# Substitutions in a minibinder against an Elusimicrobiota thioesterase

The starting design is a 63-residue minibinder, modelled with its strands lying against a largely β-stranded face of a thioesterase from unclassified Elusimicrobiota.

Target sequence, possibly a single domain: MKRQKPYDQFIELQKGATLTAASSDRTQRITVIADKVTVGGMTGRAEISGLATGRHGGSTEGCLSLWFSNFRYMRPDGVTEHVAGWNITLHPAPGQTAMQTGAAFAAEIDAGTRPYKAAAYGSDHTAELLIVCGSLRELNRKFPG

Starting design: MLLSEFIGRVRRVRSDDGRDFNMTVREFEGKTIVGLLDIDTEKLQVIEARDDEELEAQGYRLV

On binder strand 2, T24 and R26 meet target T43, R26 also lies against target R45, and F28 sits among target Y121, G122 and T126–E128. Binder I33 and V46 touch target Y121, while binder L37, E42 and L44 gather around target K117.

All structures and binding effects here are computed estimates that still need experimental confirmation. Each step modifies the template, the best design so far.

## V10L

Binder V10, in a loop, grazes target G40 and G41. The V10L variant is predicted to keep about the template's affinity. Leucine rests against G40, apparently adding little, and the template stays.

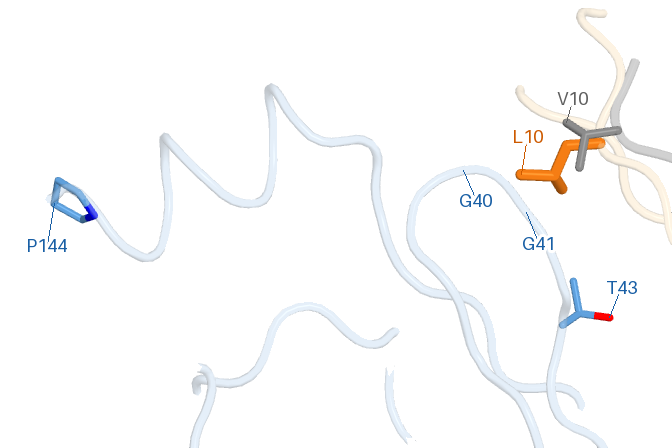
V10L near target G40, G41, T43 and P144, with the old side chain gray, the new one orange and target residues blue. Each close-up shows one of several predicted models, with close polar atoms joined by dashes; only those that persist from model to model count as bonds in the text.

## F28L

Binder F28 packs against target Y121, G122 and T126–E128. For F28L, modelled binding worsens sharply. No reliable pose emerges, perhaps because leucine cannot cover the surface that the flat ring does.

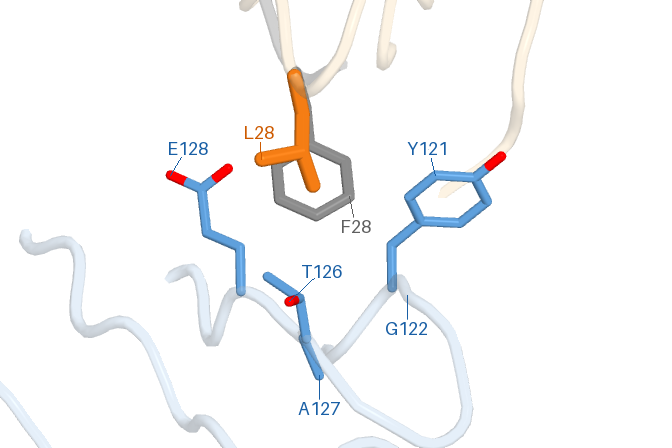
F28L beside target Y121, G122 and T126–E128.

## L44E

Binder L44, on strand 4, lies across target K117–A119 and V132. The L44E variant is expected to associate far less readily than the template. Its placement is uncertain; burying a carboxylate against alanine and valine is probably costly, even near a lysine.

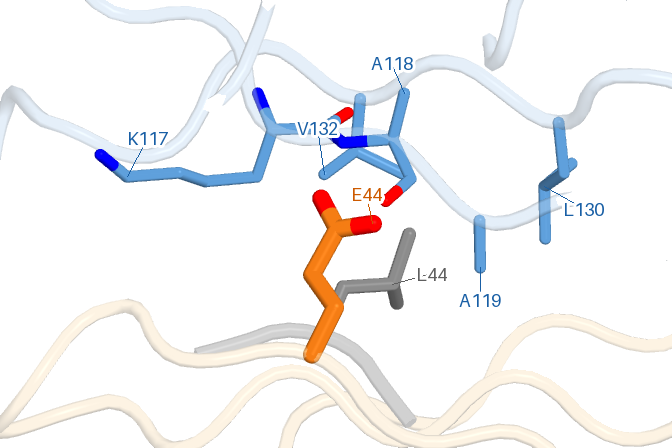
L44E, laid onto the template's pose, with target K117–A119, L130 and V132.

## F28Y

This substitution adds a hydroxyl to the binder ring lying by target Y121 and T126–E128. The model estimates that F28Y greatly diminishes binding. It finds no dependable pose, so an aromatic ring alone seems insufficient; the hydroxyl may be hard to accommodate.

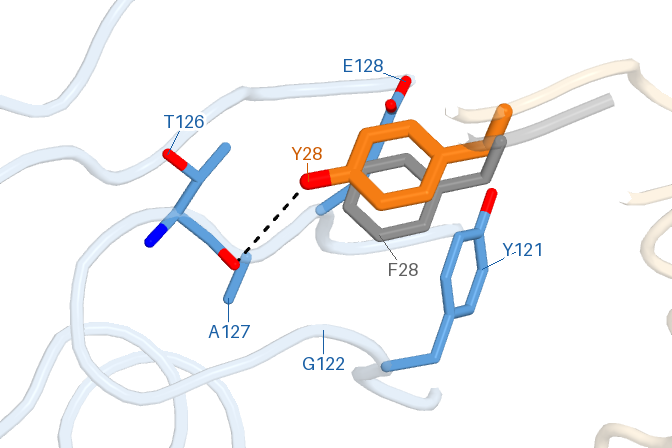
F28Y among target Y121, G122 and T126–E128.

## V46S

Binder V46, on strand 4, leans on target Y121. The V46S variant is predicted to gain affinity and becomes the template.

Serine only brushes the surface around Y121, but contacts change elsewhere. Binder R26 gains a salt bridge to target E128 and packing on L130, and binder E27 gains a backbone hydrogen bond to target R45. Binder T24 and R26 let go of target T43, and F28 leaves target Y121. The smaller side chain may allow strand 2 to settle more favorably.

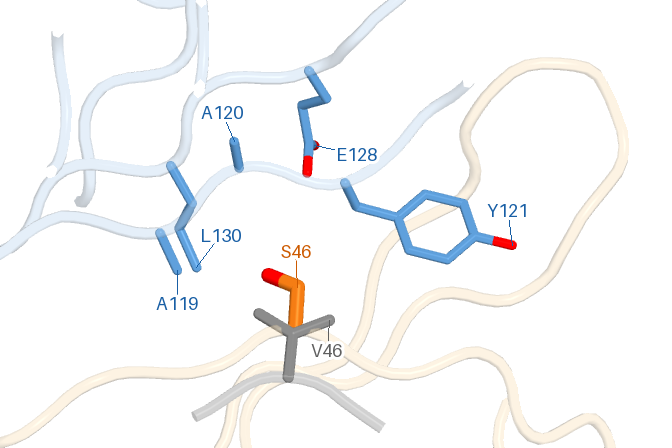
V46S facing target A119–Y121, E128 and L130.

## R12T

Binder R12, on strand 1, has no persistent target contact. With R12T, predicted binding roughly holds. Threonine makes no lasting contact either, which likely explains the indifference, and the template is unchanged.

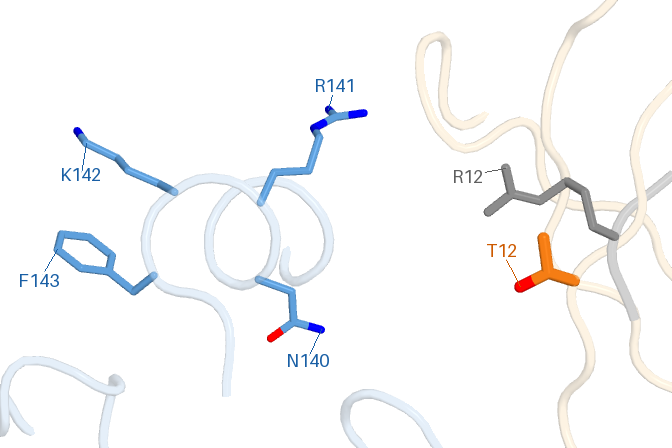
R12T with target N140, R141, K142 and F143.

## L44M

Binder L44 now covers target L130 as well as K117–A119 and V132. The L44M variant is computed to associate much less readily. No convincing pose is found. Methionine is also hydrophobic, so leucine's branched shape may be what suits this patch.

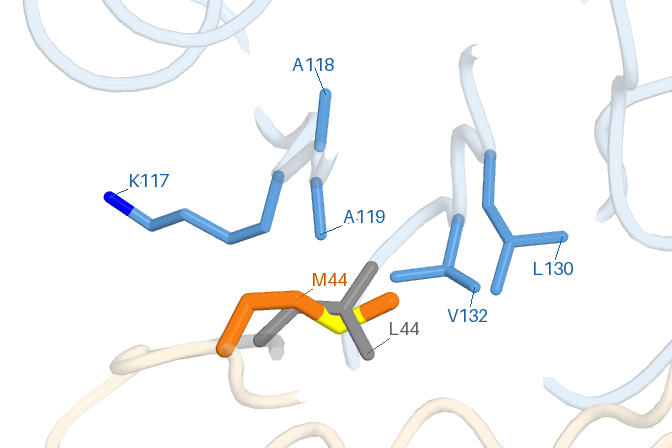
L44M over target K117–A119, L130 and V132.

## F28V

In this template, binder F28 contacts target E47 and T126–E128. By the model's estimate, F28V weakens binding severely. The complex has no trustworthy arrangement, plausibly because valine is too short to span the site.

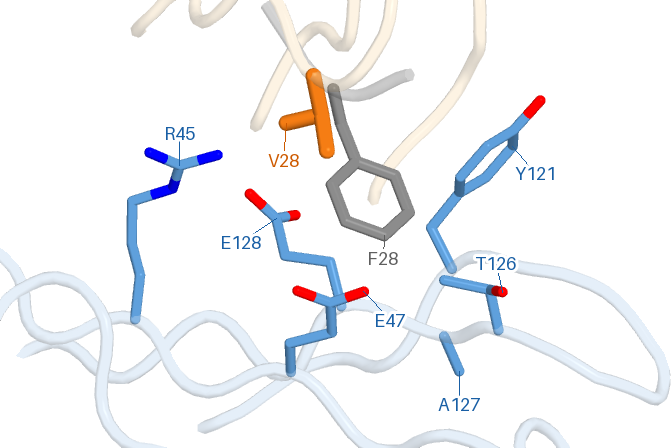
F28V, superposed on the template's pose, with target R45, E47, Y121 and T126–E128.

## E29T

Binder E29, in a loop, packs against and hydrogen-bonds to target T126, but sits near the like charge of target E47. The E29T variant is expected to gain affinity and is carried forward. Threonine hardly reaches T126, so relief of repulsion probably outweighs the lost hydrogen bond.

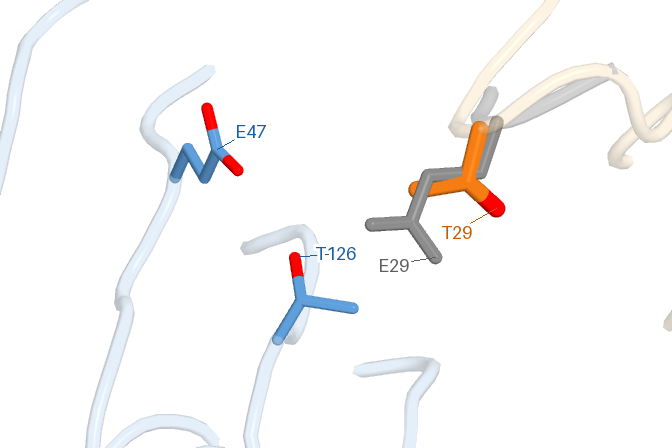
E29T near target E47 and T126.

## V10I

Binder V10 now rests on target F143. For V10I, computed binding stays about level. Isoleucine skims target G40 instead, and binder F28 picks up target T126. The loop position seems tolerant, and valine remains.

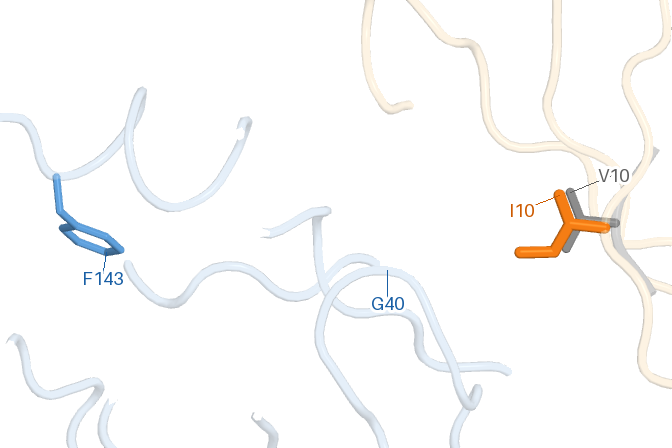
V10I with target G40 and F143.

## T24Y+F28W+E42D

Binder T24 grazes target L130, F28 packs on target E47, A127 and E128, and E42 lightly touches target K117, S135 and L136. The triple variant is predicted to associate more readily and becomes the template.

The pose shifts. Binder Y24 lies on target T43 and V132. Binder W28 spans target Y121, G122 and T126–E128 and hydrogen-bonds to E47, as its indole NH allows. Binder D42 packs on target K117, though near the like-charged E138. Binder L37 also gains target K117, and S46 replaces E48 in packing on target Y121. Broader aromatic coverage may help, but no single substitution can be credited.

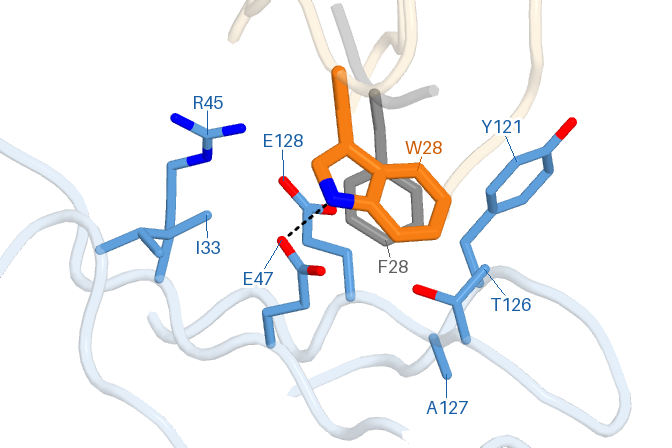
F28W amid target I33, R45, E47, Y121 and T126–E128.

## L44F

Binder L44 still covers target K117–A119, L130 and V132. The model estimates that L44F cuts binding steeply. Phenylalanine touches the same residues, while binder L37 loses target V132. The ring may crowd a space that leucine already fills.

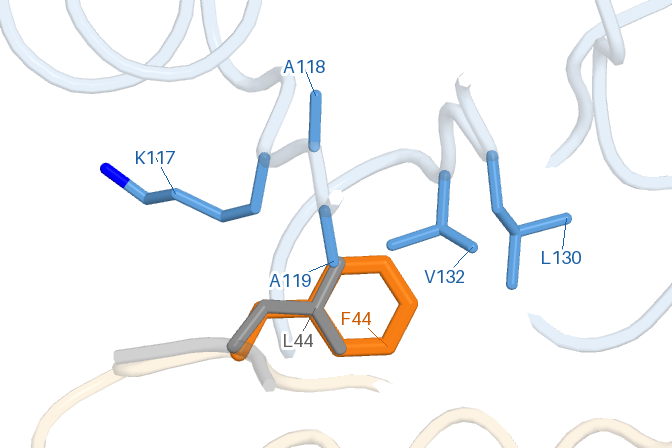
L44F against target K117–A119, L130 and V132.

## Y24F+R26Y+I39V

Binder Y24 packs on target T43 and V132. Binder R26 lies along target R45 and L130 and pairs with E128, and the backbone of binder loop residue I39 hydrogen-bonds to target R137. The variant is predicted to lose much of the template's affinity. No credible pose results. Removing the salt bridge is one possible cause, but the substitutions cannot be separated here.

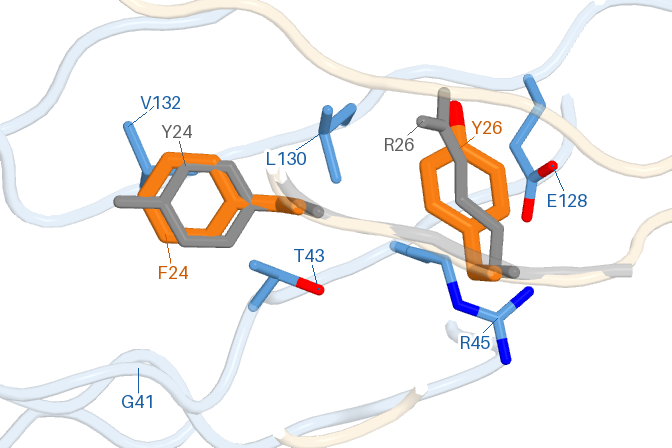
R26Y and Y24F with target G41, T43, R45, E128, L130 and V132.

## R26I

Binder R26 forms its salt bridge with target E128 despite the nearby positive charge of target R45. With R26I, modelled binding falls markedly. Isoleucine still packs on R45 and L130 but cannot pair with E128. Binder W28 moves its hydrogen bond from target E47 to E128, and binder S46 loses target Y121. Arginine's charge pairing appears to be worth more than the repulsion costs.

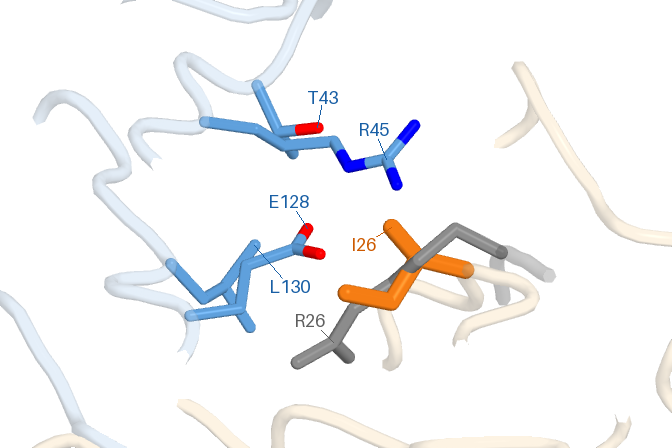
R26I among target T43, R45, E128 and L130.

## Y24R

Binder Y24 rests its ring on target T43 and V132. The Y24R variant is expected to associate far less readily. Arginine scarcely touches either residue, and binder E48 displaces S46 in packing on target Y121. A flexible, charged side chain probably suits this uncharged patch poorly.

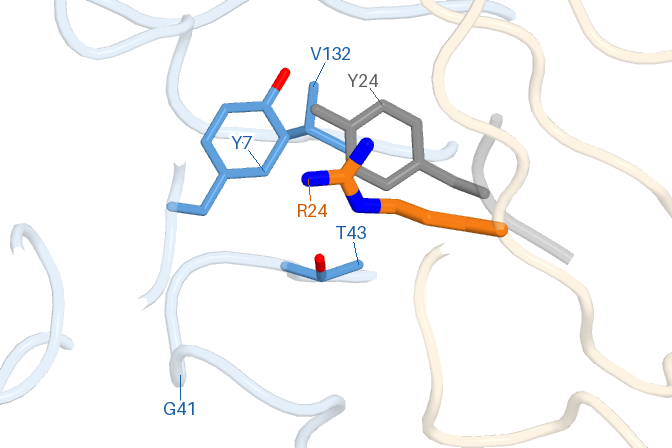
Y24R near target Y7, G41, T43 and V132.

## L44A

This substitution trims the binder leucine spanning target K117–A119, L130 and V132. In the model, L44A diminishes binding greatly. Alanine only skims K117–A119 and misses L130 and V132, likely leaving a gap that new packing between binder E48 and target Y121 cannot offset.

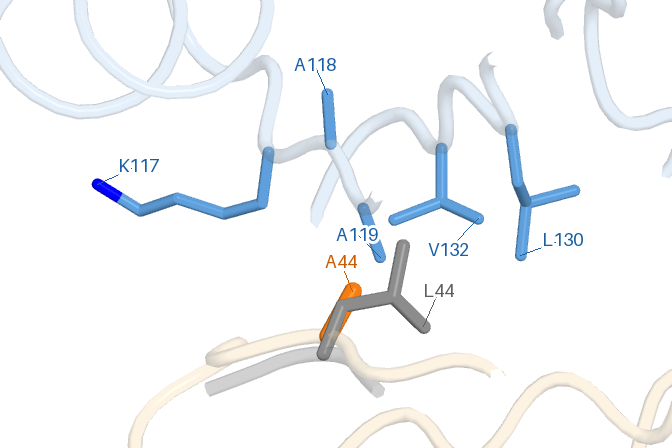
L44A above target K117–A119, L130 and V132.

## Y24I

Binder Y24 bridges target T43 and V132. The Y24I variant is predicted to retain roughly the template's affinity. Isoleucine keeps T43 in a shifted pose, where binder L37 loses target K117 and binder E48 packs on target Y121. A ring thus seems dispensable here, though the template keeps tyrosine.

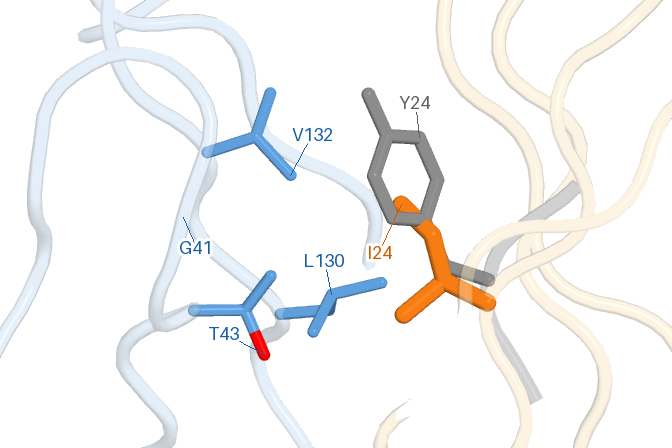
Y24I beside target G41, T43, L130 and V132.

## E48F

Binder E48, on strand 4, hydrogen-bonds to target Y121. For E48F, computed binding worsens substantially. Phenylalanine makes only glancing contact with Y121, so it appears to give up a polar interaction without gaining ring packing.

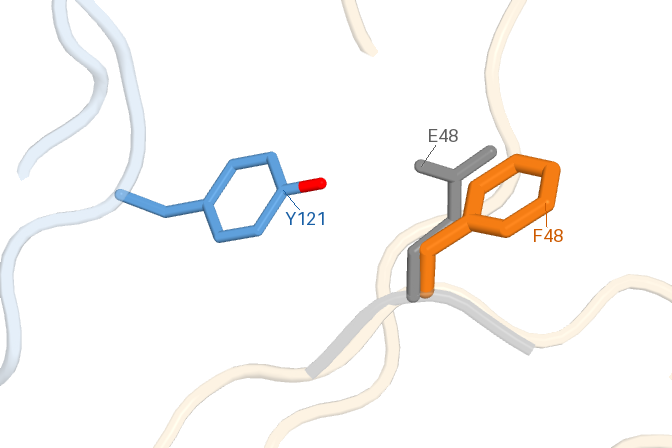
E48F next to target Y121.

## The final design and what the target asks of a binder

The best design carries T24Y+F28W+E29T+E42D+V46S. It is predicted to bind far better than the start, with a confidently modelled interface.

Final design: MLLSEFIGRVRRVRSDDGRDFNMYVREWTGKTIVGLLDIDTDKLQSIEARDDEELEAQGYRLV

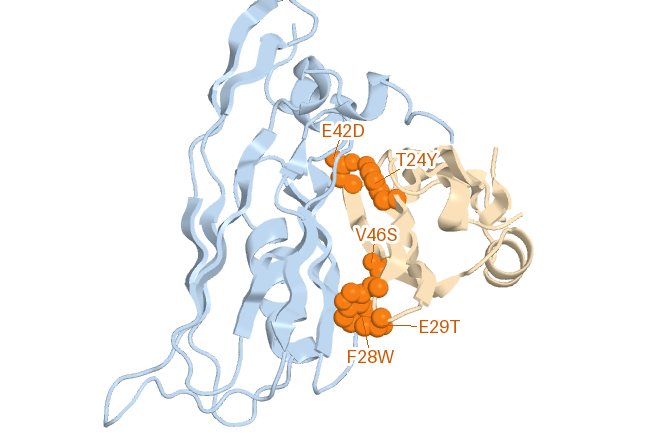
The final complex, with the target pale blue, the binder pale orange and side chains that differ from the start as orange spheres.

The predictions favor leucine at binder position 44, over target K117–A119, L130 and V132; charged, smaller, unbranched and aromatic replacements all fare much worse. Position 28 favors phenylalanine or tryptophan by target T126–E128, with tryptophan tested only in combination. Leucine, valine and tyrosine are to be avoided there.

Around these anchors, the predictions favor arginine at binder position 26 to pair with target E128, and glutamate over phenylalanine at 48 to hydrogen-bond with target Y121. Position 24 accepts tyrosine or isoleucine against target T43, but not arginine. A small serine is preferred to valine at 46, and neutral threonine to glutamate at 29, near target E47. Binder positions 10 and 12 appear to matter little among the substitutions tried.